# Changes to a minibinder against YhcF

The target was the DNA-binding transcriptional regulator YhcF (GntR family) from Actinomycetes.

Target sequence: MAQPVANTDPPSVRILTEIRRRIATGELRAGDRVPSTRQITQQWGVAMATATKVLTALREEGLVRVVPGVGTVVDAAAGPSHRRTPPPSRWRGFRT

Starting binder sequence: SPARLRRENNAFMREQLDDFEEEVDAFLRRGGSAAARRRARSGDGFFSREDALRDARFLQDTARSMGVYAEKSPRLERIIRRIRA

Backbone model:
Amino acid sequence: MAQPVANTDPPSVRILTEIRRRIATGELRAGDRVPSTRQITQQWGVAMATATKVLTALREEGLVRVVPGVGTVVDAAAGPSHRRTPPPSRWRGFRT
Amino acid sequence: SPARLRRENNAFMREQLDDFEEEVDAFLRRGGSAAARRRARSGDGFFSREDALRDARFLQDTARSMGVYAEKSPRLERIIRRIRA
């Protein structure tokens, strides 16, 4: 029997996953502000570098963008890409 | 546009450095010890000189990847000197 494994993901991965979920479900919509560095540290109890890593990763994934004077917001092109529409069935069920 | 992306990257890094420097200032005011970490209990991490230097190096690398290191390195170097002093 495998031991129960505590969640060993780095905090940045856990936070990134949650923010991605909020974007995918529409809790955070295009133009909505994502949490700032300070809000992330307060809300998740993490070091500031961890919060910066999260925001950087979100920018690199194209999910958010910086609006000078406003903050970091959900990018208009970041709409839910994880849709209920399956990939083409030929690809998943391709047979020779 | 490239110019717009560069402005956005500069604004992002400025925000990160403002927050980082505020955390460094608070850490140094408290003597740079584990006790300061306990007072910032709401944060999961701790803030030692070694952690602060590691975070500063991370921000240097981030500025490099965004193409704004030349603009941010003087400030980062000053902060690093304060941490090491």

None of these binders was made or tested, and all structures and outcomes are computed predictions.

## E8G+F12R+E15V

The E8G+F12R+E15V mutant was predicted to bind far less tightly than the starting design, the initial reference. In the binder's first helix, Phe12 had rested against target Leu55, Arg59 and Val66, and Glu8 against target Val66 and Pro68, while Glu15 had no steady partner. The mutant could not be placed reliably. Putting a positive charge in a largely nonpolar site beside target Arg59 was a plausible cause, although glycine may also have weakened the helix.

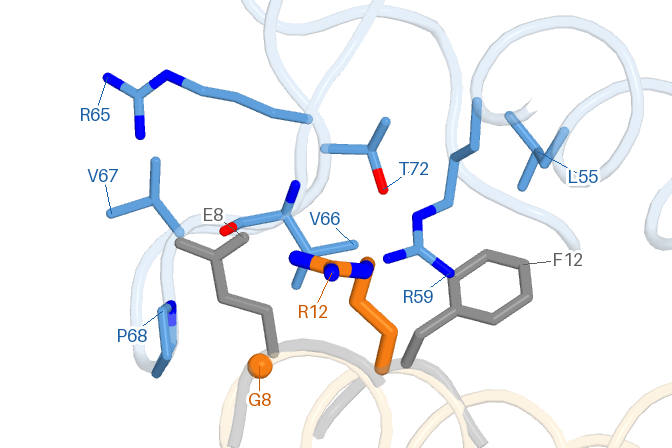
F12R and E8G are overlaid on the earlier pose near target Leu55, Arg59, Val66 and Pro68, with old side chains gray, new ones orange and target residues blue. These views use one predicted model apiece and draw its polar contacts as dashes; the discussion ignores those that don't recur across predictions.

## E22A+D44L+L59K

Relative to the reference, E22A+D44L+L59K gave a much poorer predicted binder. Binder Glu22 had formed a salt bridge with target Arg38, loop residue Asp44 had touched target Val46, and Leu59 in the third helix had grazed target Thr52. Alanine could not keep that salt bridge, but without a dependable model of the complex, the three effects remained unresolved.

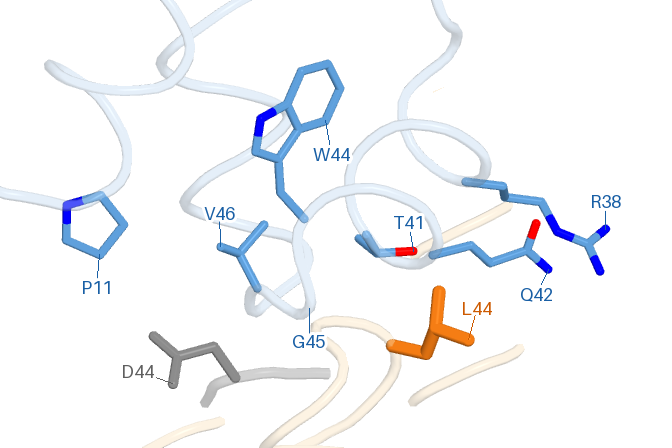
D44L is overlaid on the earlier pose near target Gln42, Gly45 and Val46.

## E15M

The E15M mutant was expected to bind more strongly than the reference. Where binder Glu15 had made no lasting contact, Met15 lay against target Gly71. Glycine leaves its backbone exposed, and a flexible, nonpolar side chain probably covered it better than a charged one. Although binder Glu8 lost touch with target Pro68, this mutant became the reference.

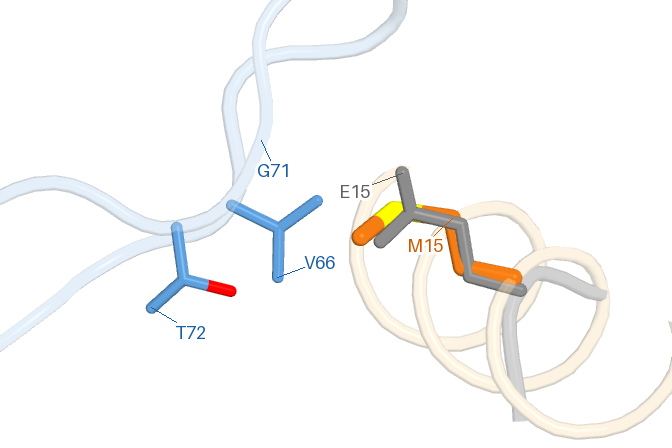
E15M is shown with target Val66, Gly71 and Thr72.

## D19L+D44K+L59K

The modelled complex with D19L+D44K+L59K was far weaker than that of the reference. Beforehand, binder Asp19 had leaned on target Met48, binder Leu59 had brushed target Thr52, and binder Asp44 had no consistent partner. No trustworthy arrangement emerged afterwards. Each change made the binder more positive, which may have been unfavorable near the target's basic residues. L59K was shared with an earlier weak mutant but was never isolated.

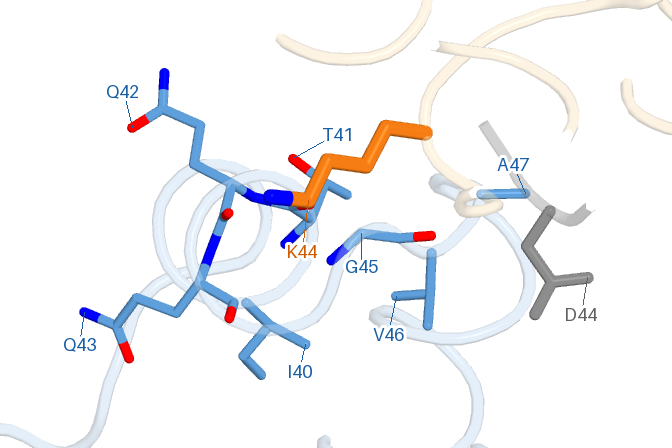
D44K is overlaid on the earlier pose near target Gln42, Gly45 and Val46.

## F12W+F58M

F12W+F58M made the design a much poorer binder in the prediction. Binder Phe12 had sat among target Thr52, Leu55, Arg59 and Val66, and binder Phe58 against target Ala49, Thr52 and Lys53. With one ring enlarged and the other removed, the binding mode became uncertain, suggesting that at least one site depended on side-chain shape.

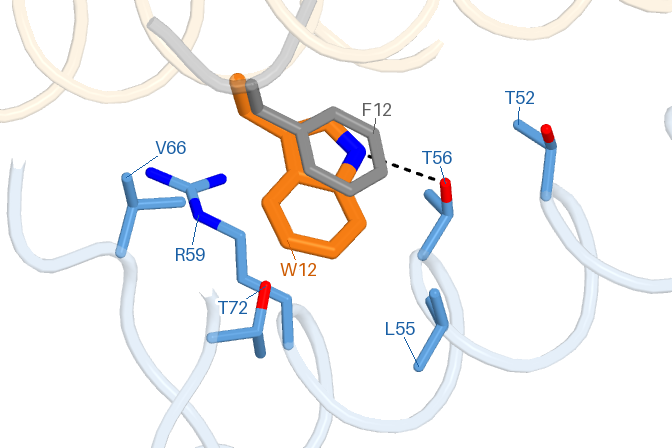
F12W is shown with target Thr52, Leu55, Arg59 and Val66.

## A26E+F58Y

The A26E+F58Y mutant showed stronger computed binding than the reference. Binder Tyr58 kept the ring's contacts with target Ala49, Thr52 and Lys53. Binder Glu26, unlike alanine, just reached target Arg38, which also gained a salt bridge from binder Glu23. Elsewhere, binder Met66 met target Thr56, and binder Ala11 left target Pro68. Extra negative charge around the arginine may have helped, but either change could have been responsible. Both were carried forward.

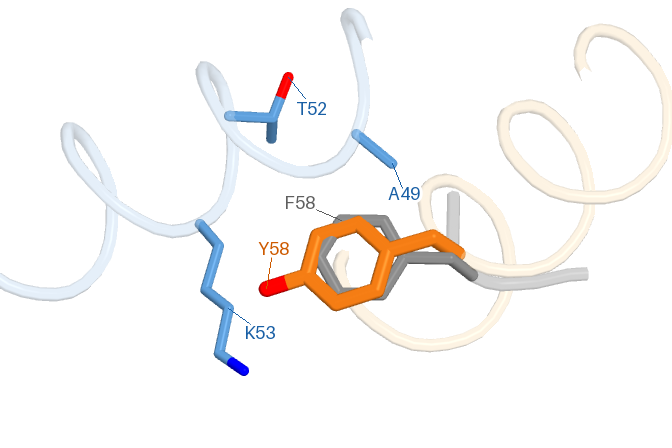
F58Y is shown with target Ala49, Thr52 and Lys53.

## Q16H

The Q16H mutant was predicted to bind far less tightly than the reference. Binder Gln16 had hydrogen-bonded to target Thr37 and Thr52. Histidine touched both threonines and target Leu55 but made neither bond, and binder Met66 lost target Thr56. The rigid ring probably placed polar atoms in the interface without suitable partners.

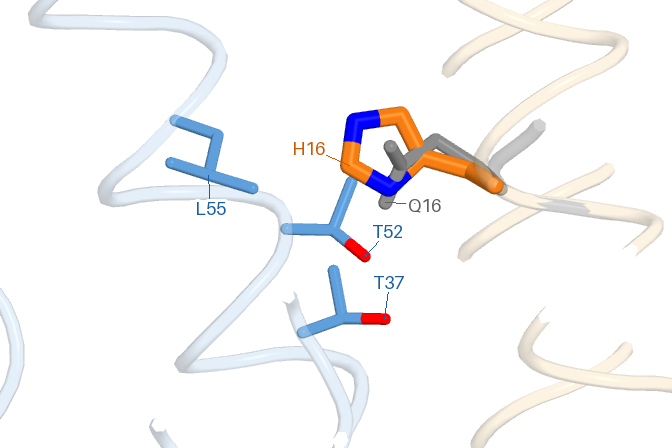
Q16H is shown with target Thr37, Thr52 and Leu55.

## D55M

Relative to the reference, D55M gave a poorer predicted binder. Binder Asp55 had only skimmed target Ala47, Met48 and Ala49, whereas methionine pressed against target Met48, Ala49 and Thr52. Binder Glu8 and Met66 also gained contact with target Arg59. However, binder Gln16 lost its hydrogen bond and packing with target Thr52, and binder Asp19 came away from target Arg38. The longer side chain may have disturbed more useful interactions than it added.

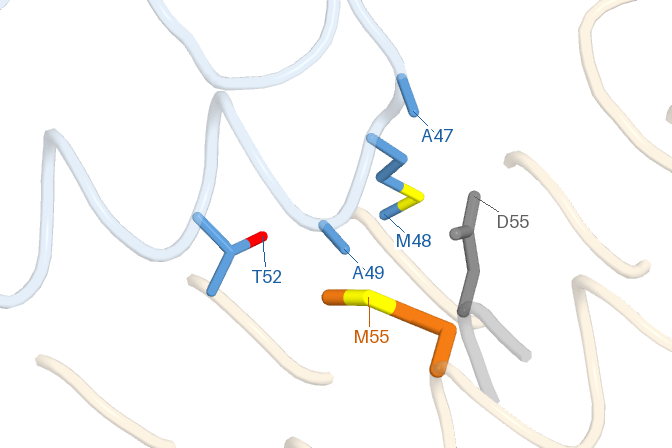
D55M is shown with target Ala47, Met48, Ala49 and Thr52.

## F12M+E26W+M66Y

The F12M+E26W+M66Y mutant was expected to bind much more weakly than the reference. It removed the binder's ring from target Leu55, Arg59 and Val66, and put bulky aromatics at positions that had bordered target Arg38 and Thr56. Its placement was unreliable. Losing binder Phe12 was a likely contributor, though the accompanying changes could not be excluded.

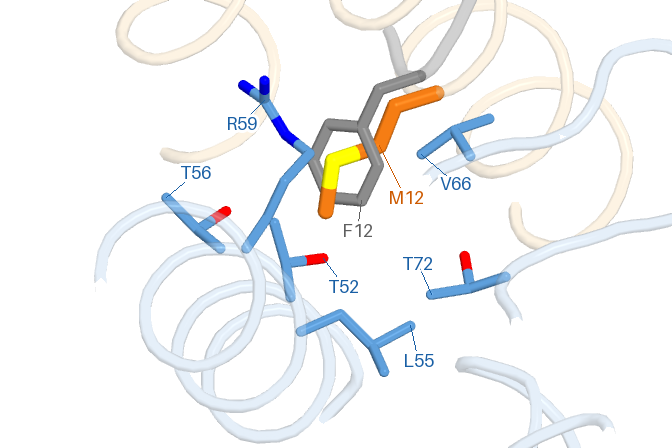
F12M is shown with target Leu55, Thr56, Arg59 and Val66.

## Q16I+R30A+D44N

The modelled complex with Q16I+R30A+D44N was tighter than that of the reference. Binder Ile16 gave up glutamine's hydrogen bonds but stayed against target Thr52, while binder Asp19 took over bonding to target Thr37. Binder Asn44 reached target Gln42, binder position 30 remained outside the interface, and binder Met66 lost target Thr56.

The hydrogen bonds at position 16 were thus dispensable in this setting. Unlike histidine, isoleucine has no polar side-chain atoms to satisfy, which might explain the contrast, although its contribution was not isolated. All three changes entered the reference.

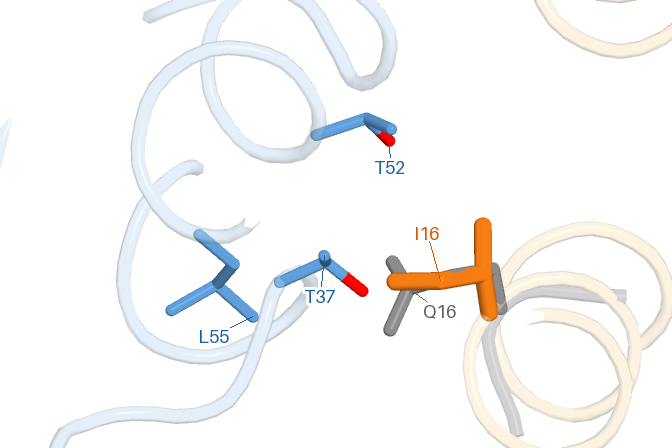
Q16I is shown with target Thr37, Thr52 and Leu55.

## R41A

R41A left the design a roughly equivalent binder in the prediction. Neither arginine nor alanine at this position in the binder's second helix engaged the target consistently. The change was not kept.

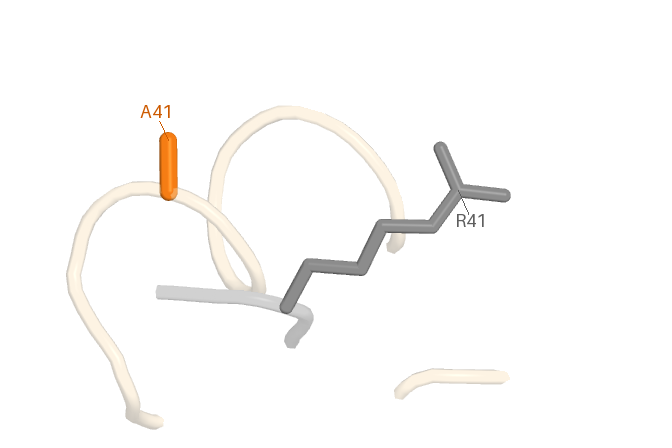
R41A is shown with the old binder overlaid on the new pose and no target residue close enough to draw.

## L5F+M15I+E23M

The L5F+M15I+E23M mutant showed computed binding on par with the reference. Binder position 5 stayed out of contact, and Ile15 still covered target Gly71. Binder Met23 gave up the salt bridge to target Arg38, kept target Met48 and added target Thr41. Binder Asp55 replaced binder Phe46 against target Met48, and binder Asn44 left target Gln42. Gains and losses may have cancelled, and the reference was retained.

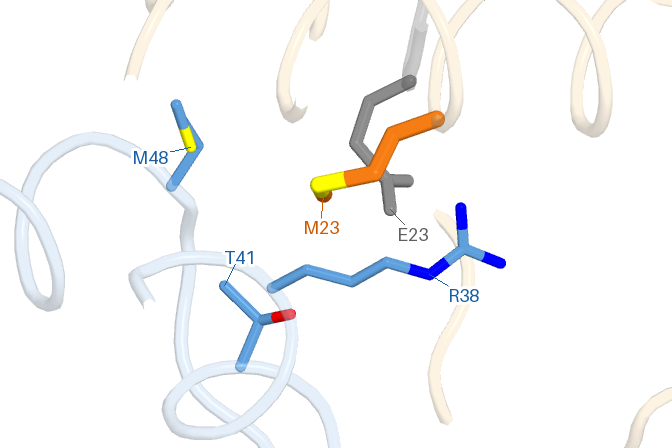
E23M is shown with target Arg38, Thr41 and Met48.

## F27W+R41A

The F27W+R41A mutant was predicted to bind about as tightly as the reference. Neither binder position had a stable target contact before or after, and the separation of binder Phe46 from target Met48 carried no evident cost. Neither change was adopted.

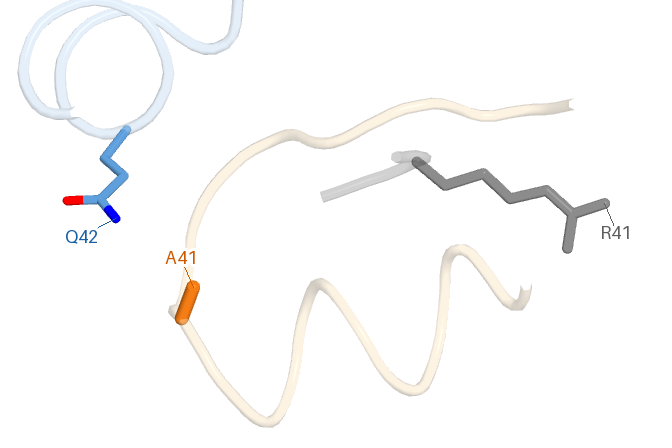
R41A is shown with target Gln42, with the old binder overlaid on the new pose.

## D19E+E23I+D55F

Relative to the reference, D19E+E23I+D55F gave a far poorer predicted binder. Binder Glu19 preserved the hydrogen bond to target Thr37, and binder Ile23 stayed on target Met48, but both lost target Arg38. That arginine also lost its packing with binder Glu22 and its salt bridge with binder Glu26, while binder Met15 left target Gly71.

Binder Phe55 extended from target Ala49 to Met48 and Thr52, and binder Glu8 and Met66 engaged target Arg59. As with D55M, these additions apparently did not offset the losses, here chiefly in the acidic cluster around target Arg38.

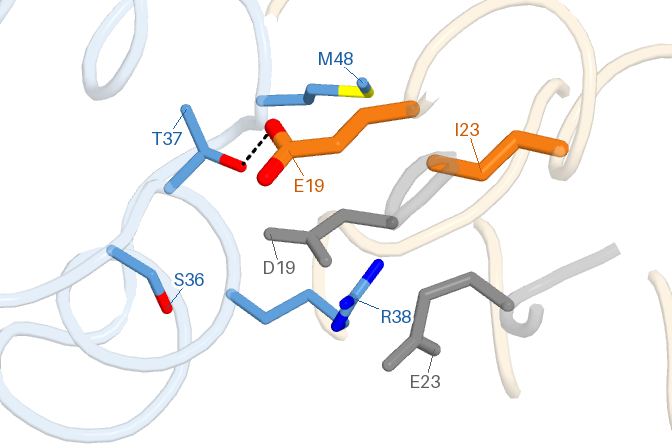
D19E and E23I are shown with target Ser36, Thr37, Arg38 and Met48.

## F12W+L59G

The F12W+L59G mutant was expected to bind much more weakly than the reference. Binder Trp12 kept phenylalanine's contacts with target Leu55, Thr56, Arg59 and Val66 and added Val64 and Thr72. Binder Gly59 lost leucine's contact with target Thr52. The larger ring may have crowded its site, or glycine may have loosened the third helix.

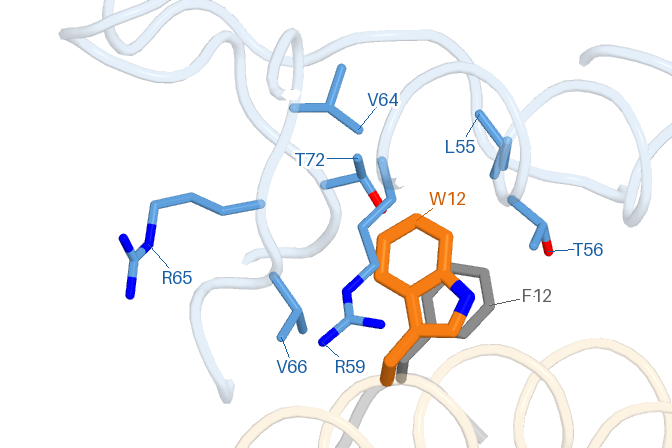
F12W is shown with target Leu55, Thr56, Arg59, Val64, Val66 and Thr72.

## F12S

The modelled complex with F12S was far weaker than that of the reference, and its geometry was uncertain. A small, polar serine presumably could not cover target Leu55, Thr56, Arg59 and Val66 as the ring had. This single change gave the clearest evidence that binder Phe12 anchored the predicted interface.

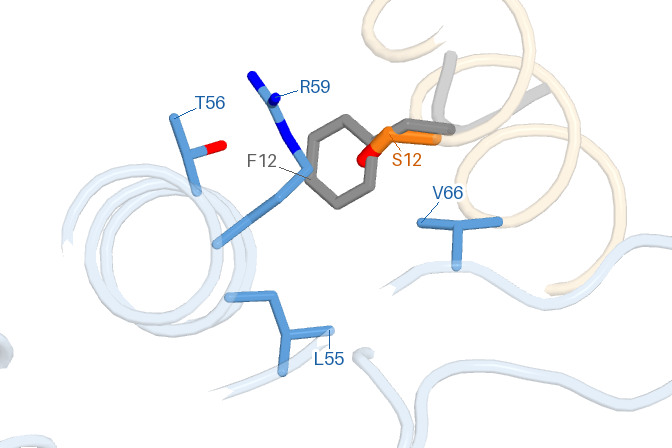
F12S is shown with target Leu55, Thr56, Arg59 and Val66.

## F47Y

F47Y produced a predicted binder about equivalent to the reference. This binder loop residue had no persistent target partner with or without the hydroxyl group, and phenylalanine was retained.

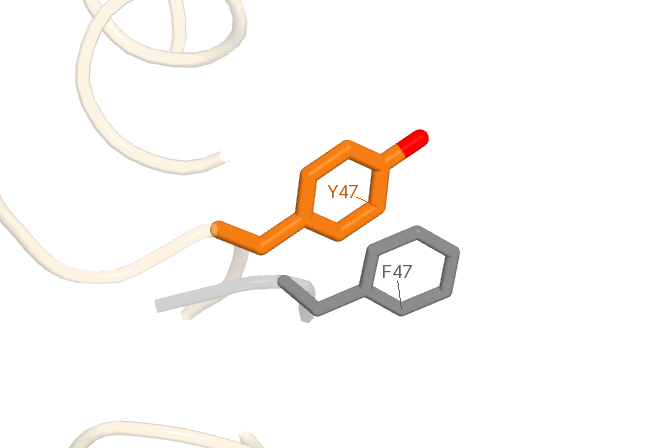
F47Y is shown with no target residue close enough to draw.

## Y58I

The Y58I mutant showed weaker computed binding than the reference. Binder Tyr58 had spanned target Ala49, Thr52 and Lys53, whereas isoleucine reached only Ala49. A new backbone hydrogen bond between binder Glu8 and target Arg59 did not make up the difference. Since phenylalanine had also spanned this stretch of target helix, a broad ring probably suited it better than a short, branched chain.

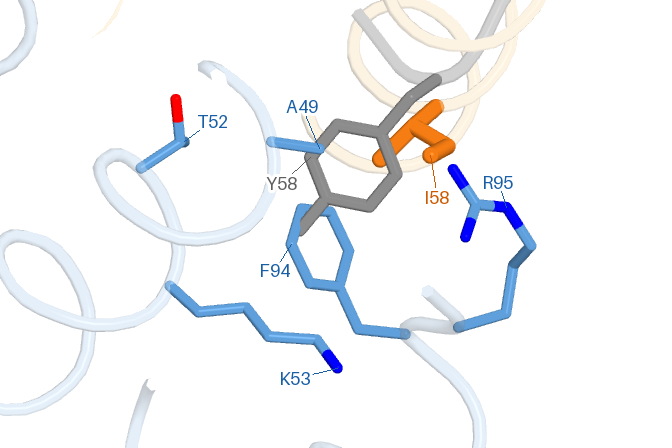
Y58I is shown with target Ala49, Thr52 and Lys53.

## The resulting design

The best design carried E15M+Q16I+A26E+R30A+D44N+F58Y. It had a confidently modelled interface and was predicted to bind far better than the start.

Final binder sequence: SPARLRRENNAFMRMILDDFEEEVDEFLRAGGSAAARRRARSGNGFFSREDALRDARYLQDTARSMGVYAEKSPRLERIIRRIRA

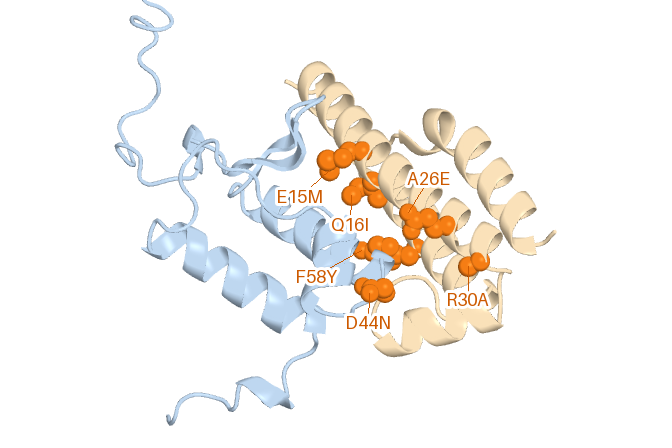
The final complex is shown with the target pale blue, the binder pale orange and side chains that differ from the start as orange spheres.

## What the predictions favored

On the binder's first helix, the predictions favored Phe12 against target Leu55, Thr56, Arg59 and Val66, with binder Asn9 hydrogen-bonded to that arginine. Nonpolar side chains suited binder position 15, over target Gly71, and position 16, against target Thr52. Further along, binder Asp19 bonded to target Thr37, and binder Glu22, Glu23 and Glu26 formed salt bridges with target Arg38, although Glu23 was replaceable in one combination.

On the third helix, they favored an aromatic ring at position 58 across target Ala49, Thr52 and Lys53, flanked by the binder's small Asp55 and its Leu59. Changes at binder positions 5, 27, 41 and 47, away from the interface, appeared to matter little.

The predictions argued against replacing binder Phe12, and against histidine at 16, bulk at 55 or isoleucine at 58. Stripping acidic partners from target Arg38 and putting lysine or glycine at binder position 59 also looked unfavorable, though that evidence came only from combined changes.